# Editing a minibinder against a PepSY-like domain

The binder covers a face of beta strands and an adjoining loop, a surface that mixes tyrosines and other hydrophobic side chains with polar and charged ones. The target is a beta-lactamase-inhibitor-like PepSY-like domain-containing protein from Chitinophagaceae.

Target sequence: MKKFFLILFASLTTLLSNATETPNAVLKSFQSTFSGAREVRWNENGQYFKANFVLDGQHINAYYNIGGEMVALTRNMTLSQLPVMLQAELKNKAGKDNWITDIMEYTTDEGTTFYATMENADLKITLRSESNSEWMIHQKIEKI

Starting binder: MSEQEERDQREIYLIVEAMRRAGGINEAATREAFRIARDNPDHLAFVIFLLDQHERELRRRAAQ

Co-folded model of the target and the binder:
Amino acid sequence: MKKFFLILFASLTTLLSNATETPNAVLKSFQSTFSGAREVRWNENGQYFKANFVLDGQHINAYYNIGGEMVALTRNMTLSQLPVMLQAELKNKAGKDNWITDIMEYTTDEGTTFYATMENADLKITLRSESNSEWMIHQKIEKI
Amino acid sequence: MSEQEERDQREIYLIVEAMRRAGGINEAATREAFRIARDNPDHLAFVIFLLDQHERELRRRAAQ
Repeated sequence: MKKFFLILFASLTTLLSNATETPNAVLKSFQSTFSGAREVRWNENGQYFKANFVLDGQHINAYYNIGGEMVALTRNMTLSQLPVMLQAELKNKAGKDNWITDIMEYTTDEGTTFYATMENADLKITLRSESNSEWMIHQKIEKI
Repeated sequence: MSEQEERDQREIYLIVEAMRRAGGINEAATREAFRIARDNPDHLAFVIFLLDQHERELRRRAAQ
């Protein structure tokens, strides 16, 4: 009897711990900013709390500190959603030898930066925007 | 390349290696990557890009 109650209590504590890991300040900040968000999922990533969600058909992540301040906002993008000059330059850098596989908008209170990946048979190449019209190679990773 | 640029490229390399050594993106790799990047906003952005890209890749595989 006593051992059974201890096991049940520990299991319930584990479930409650998971349910209470996202601070109320973070939840309130999210709700006030992103009413209409769907498929909301929360994770703790390092010292940040991340909301992964869909808003108006867009896949978005919002990163919060423990105090409920949003420190980064990311959005998956298509090529046509880029600022026109960045879109043109990315196509030029890819040429016919690389295909563009991923584009992300990264926003903080300091501004907006874009990241892109282009690939060929040998390399996965990450680019970071340096302006509204320039991409710079950030990292190259060899494929095995 | 300046000494700062070399340090930046080394930190980017260490972020990638932390994730590869852990056998992919997981909690331990994520904590180490954020630790390496904590004092550099550009490296923090790069860690976030890698995590979000990995998440998109997992969702694509699950939909197949």

The binder has 64 residues in three helices, with helix 3 lying against the strands. Every structure and every effect on binding here is computed, and none is measured. Each mutant is made from, and compared with, the baseline, meaning the best design so far.

## D42->W

The binder's D42, in helix 3, forms a salt bridge with the target's R128. In the prediction, D42->W appears to compromise binding. Tryptophan lies against target R128, M136 and H138, but the extra packing probably cannot repay the lost charge pair.

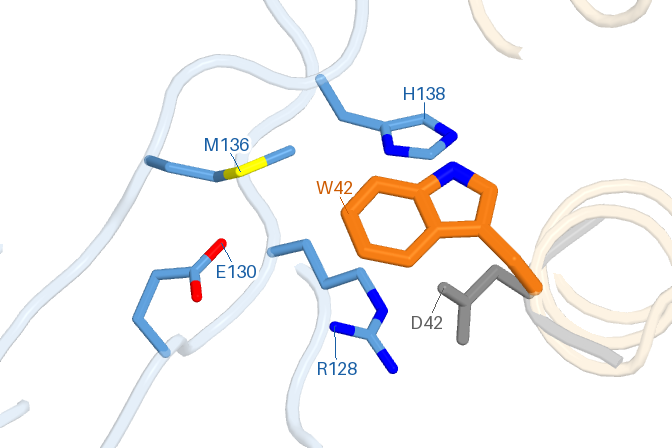
D42->W near target R128, E130, M136 and H138, with the old side chain gray, the new one orange and the target's residues blue. Throughout, dashed lines are the polar contacts of just the one model drawn; a bond that most other predictions lack is treated as absent in the text.

## A45->I

Further along helix 3, A45 rests against the target's Y106 and Y115. Where A45->I is made, predicted affinity slips. Isoleucine keeps both tyrosines and adds target T108, but the binder's D52 and E55 lose their hydrogen bonds to target N61. A side chain branched so near the backbone may nudge the helix out of place.

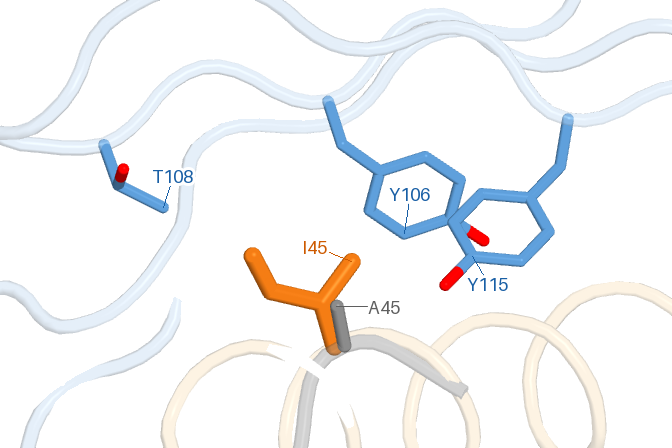
A45->I beside target Y106, T108 and Y115.

## A45->M

This mutant puts methionine in place of the same tyrosine-facing alanine. The model gives essentially unaltered binding. M45 retains both tyrosines and reaches target T113, while a few contacts elsewhere come and go. Being unbranched and flexible, it can presumably bend into space that isoleucine cannot use.

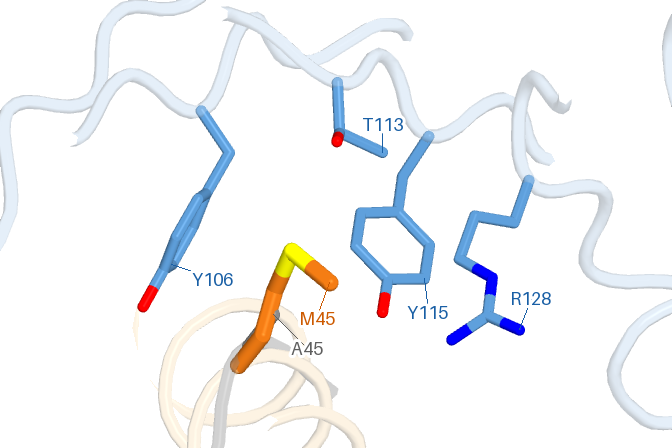
A45->M with target Y106, T113, Y115 and R128.

## D52->M

The binder's D52, in helix 3, hydrogen-bonds to the target's N61, Y63 and T74 and touches M104. D52->M is predicted to roughly match the baseline. Methionine gives up those bonds and settles against target T74, R75, N76 and M104, so packing may be compensating for the lost polar contacts.

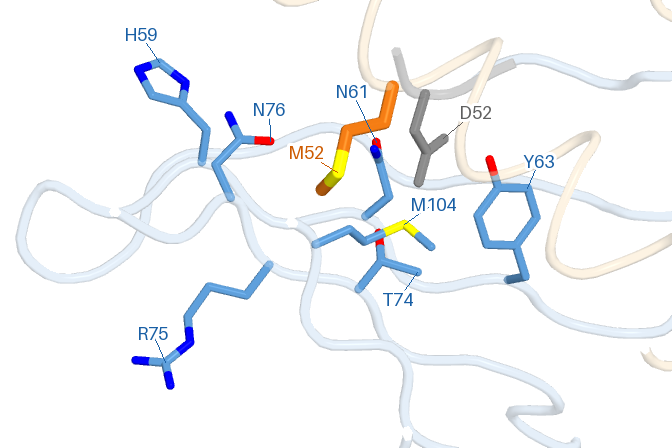
D52->M among target N61, Y63, T74, R75, N76 and M104.

## H54->L

H54, also in the binder's helix 3, makes no consistent contact with the target. By the calculation, H54->L appears to boost binding. Leucine makes none either, but the pose shifts: binder Q9 hydrogen-bonds to target H138, Y13 meets target I141 and R21 bonds to the backbone of target I144, while I12 leaves target H138.

The effect looks indirect. Leucine favors helices and may steady the bundle, though the contacts cannot establish that. H54->L joins the baseline.

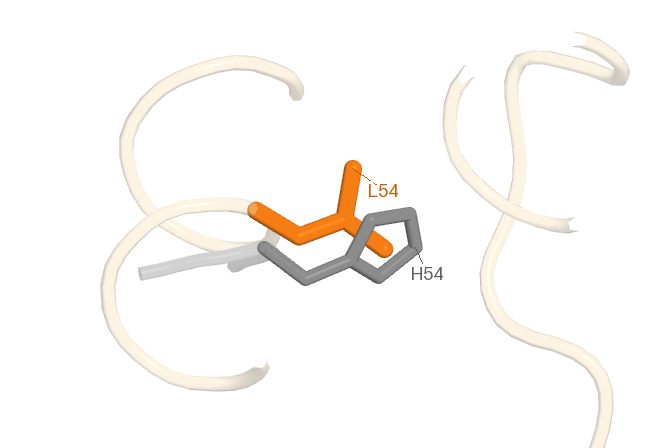
H54->L, with no target residue close enough to be drawn.

## I48->Q

The binder's I48, in helix 3, sits on the target's Y63, M104 and Y106. With I48->Q, computed affinity falls sharply. The binder adopts a different pose, in which glutamine touches target M104 and Y115 and hydrogen-bonds to H138. A polar amide is probably a poor partner for the hydrophobic patch that isoleucine covers.

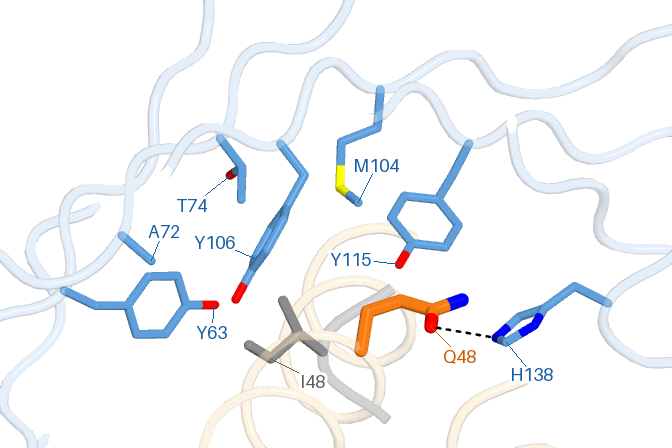
I48->Q with target Y63, M104, Y106, Y115 and H138.

## F49->S

Next door, the binder's F49 spreads across the target's D102, M104, Y115, A116, T117 and T126. For F49->S, the model gives severely impaired binding. It cannot place the binder with confidence, so there are no new contacts to interpret. The ring is likely a central anchor, which serine is far too small to replace.

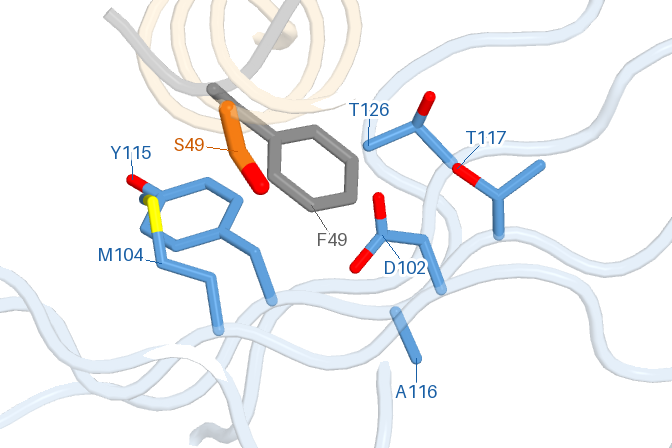
F49->S laid onto the earlier design's pose, with target D102, M104, Y115, A116, T117 and T126.

## E27->I

E27, in the binder's helix 2, has no persistent target partner. E27->I comes out about level with the baseline in predicted binding. Isoleucine only grazes target E44, probably burying too little surface to matter.

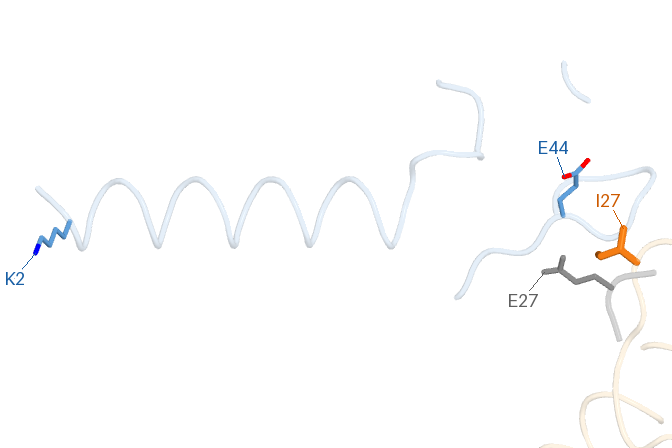
E27->I near target K2 and E44.

## E27->V

Here the same unengaged glutamate becomes valine. As modelled, E27->V appears neutral. Valine just brushes target G46, and a few hydrogen bonds elsewhere drop away without evident cost. Both substitutions suggest a tolerant position on the rim of the site.

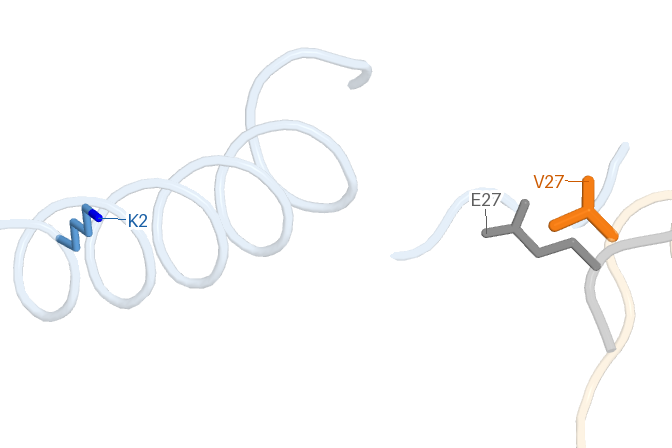
E27->V with target K2.

## L50->M

The binder's L50, in helix 3, only skims the target's K124. Where L50->M is made, expected affinity is preserved. Methionine packs more fully against that lysine, while helix 1 trades contacts near the target's C-terminus. These gains and losses may simply cancel.

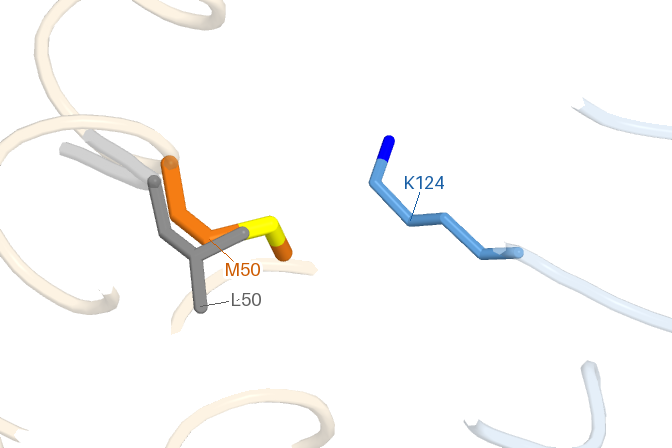
L50->M beside target K124.

## F49->Y

This edit adds a hydroxyl to the binder's F49, whose ring contacts run from target D102 and M104 to Y115, T117 and T126. The model gives improved binding. Tyrosine keeps the packing on target M104, Y115 and T126 and adds hydrogen bonds to D102 and T117, including the T117 backbone.

The pocket seems to be hydrophobic with a polar edge, and tyrosine can satisfy both parts. F49->Y is carried forward alongside H54->L.

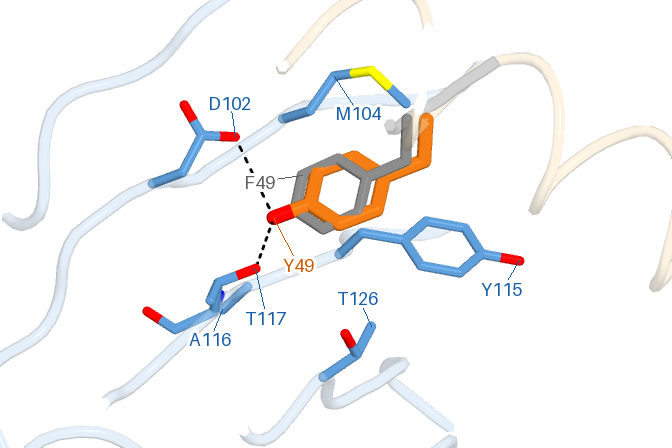
F49->Y among target D102, M104, Y115, A116, T117 and T126.

## R10->K

R10, in the binder's helix 1, makes glancing contact with the target's Q139 and I141. R10->K is predicted to perform about as well as the baseline. Lysine keeps the charge and a light touch on target Q139, so little seems to depend on arginine here.

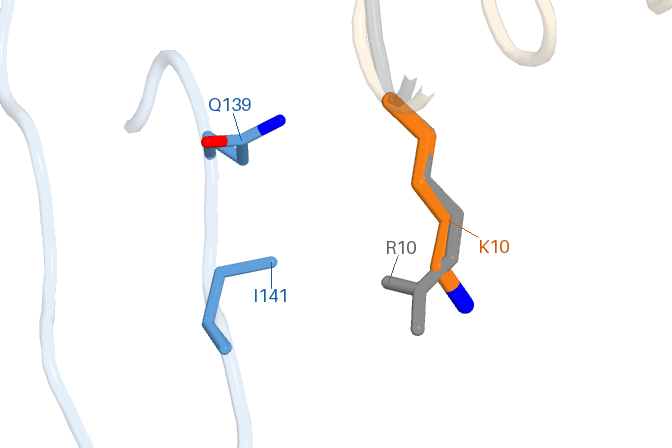
R10->K near target Q139 and I141.

## R56->Y

The binder's R56, in helix 3, lies against the target's N76 and forms a salt bridge with its D102. In the prediction, R56->Y appears to weaken binding. Tyrosine still touches target N76 but cannot supply the positive charge, which is the likely cost. A new salt bridge from binder D52 to target K50 does not rescue it.

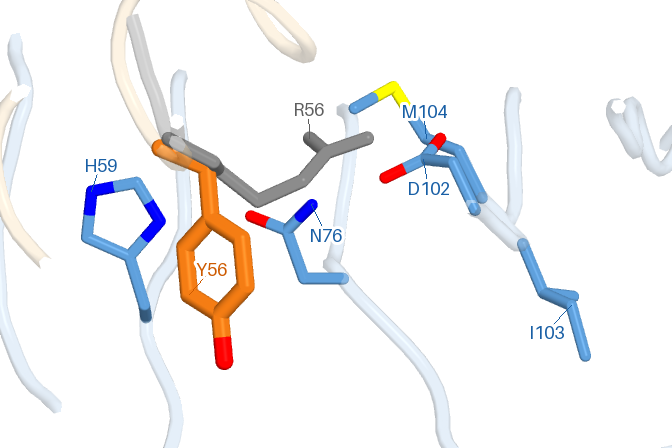
R56->Y with target H59, N76, D102, I103 and M104.

## R56->I

Isoleucine now replaces the arginine that pairs with target D102. With R56->I, computed affinity declines. The target N76 contact survives, but the salt bridge goes, as do the hydrogen bonds from binder Y49 to target D102 and from binder Q53 to target T117. Both uncharged replacements point to the value of the charge pair.

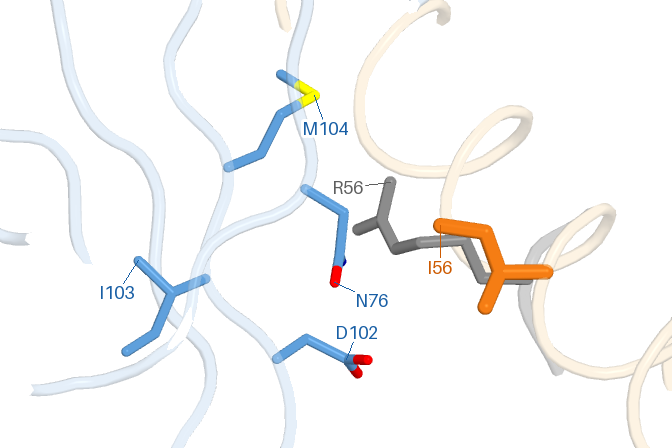
R56->I with target N76, D102, I103 and M104.

## D42->W with L54 and Y49 in place

In the present baseline, the binder's D42 still forms its salt bridge with target R128. The model gives impaired binding for D42->W. This time tryptophan packs only against that arginine. The same result in two backgrounds supports the idea that the negative charge is what counts.

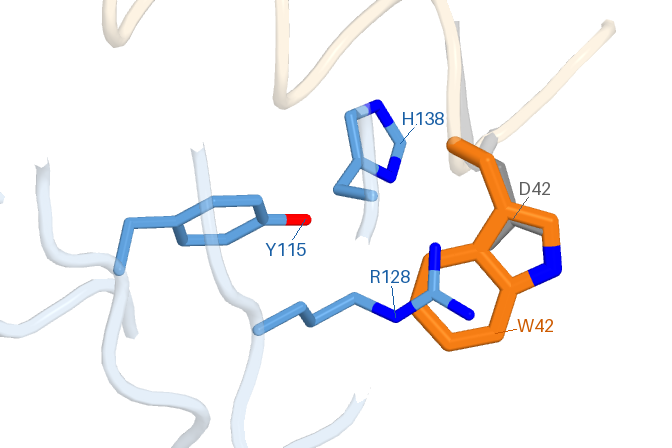
D42->W near target Y115, R128 and H138.

## D52->E

The binder's D52 hydrogen-bonds to target N61, Y63 and T74 and rests on M104. D52->E is predicted to outperform the baseline. Glutamate keeps those hydrogen bonds and packs on target N61 and T74. Nearby, binder I48 regains contact with target M104, and binder Y49 bonds to the backbone of target D102.

The extra methylene may let the carboxylate reach its partners while the helix seats better. Methionine offers length without the hydrogen bonds, which could explain why it only breaks even. D52->E is kept.

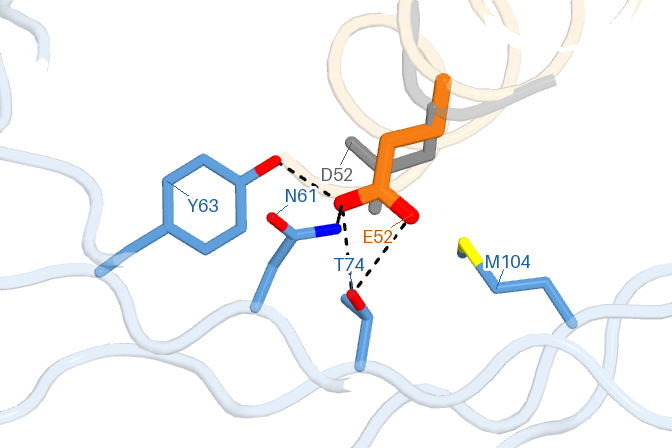
D52->E among target N61, Y63, T74 and M104.

## What this target wants from a binder

The best design overall carries F49->Y + D52->E + H54->L. Its predicted binding is far better than that of the starting design, and its interface is modelled with confidence.

Final binder: MSEQEERDQREIYLIVEAMRRAGGINEAATREAFRIARDNPDHLAFVIYLLEQLERELRRRAAQ

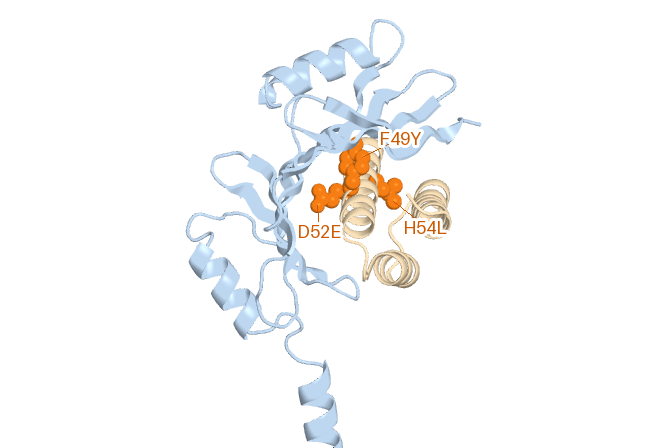
The whole final complex, with the target pale blue, the binder pale orange and the side chains that differ from the start as orange spheres.

Helix 3 carries most of the interface. At its center, the predictions favor a hydrophobic residue at binder position 48, over target Y63, M104 and Y106, and an aromatic at 49, best of all a tyrosine that bonds to target D102 and T117. They favor glutamate at 52 for the target's polar N61, Y63 and T74, flanked by two salt bridges: an acid at 42 for target R128 and arginine at 56 for target D102. Position 45 takes alanine or flexible methionine, and leucine is preferred at 54, away from direct contact.

The binder's Q9, Y13, T30, R31, F34, F46, Q53 and E55 complete the modelled interface, but none is tested by an edit. Positions 10, 27 and 50 tolerate the changes tried without clear gain. The predictions argue against a polar residue at 48, a small one at 49, a beta-branched one at 45, and trading the charge at 42 or 56 for hydrophobic bulk.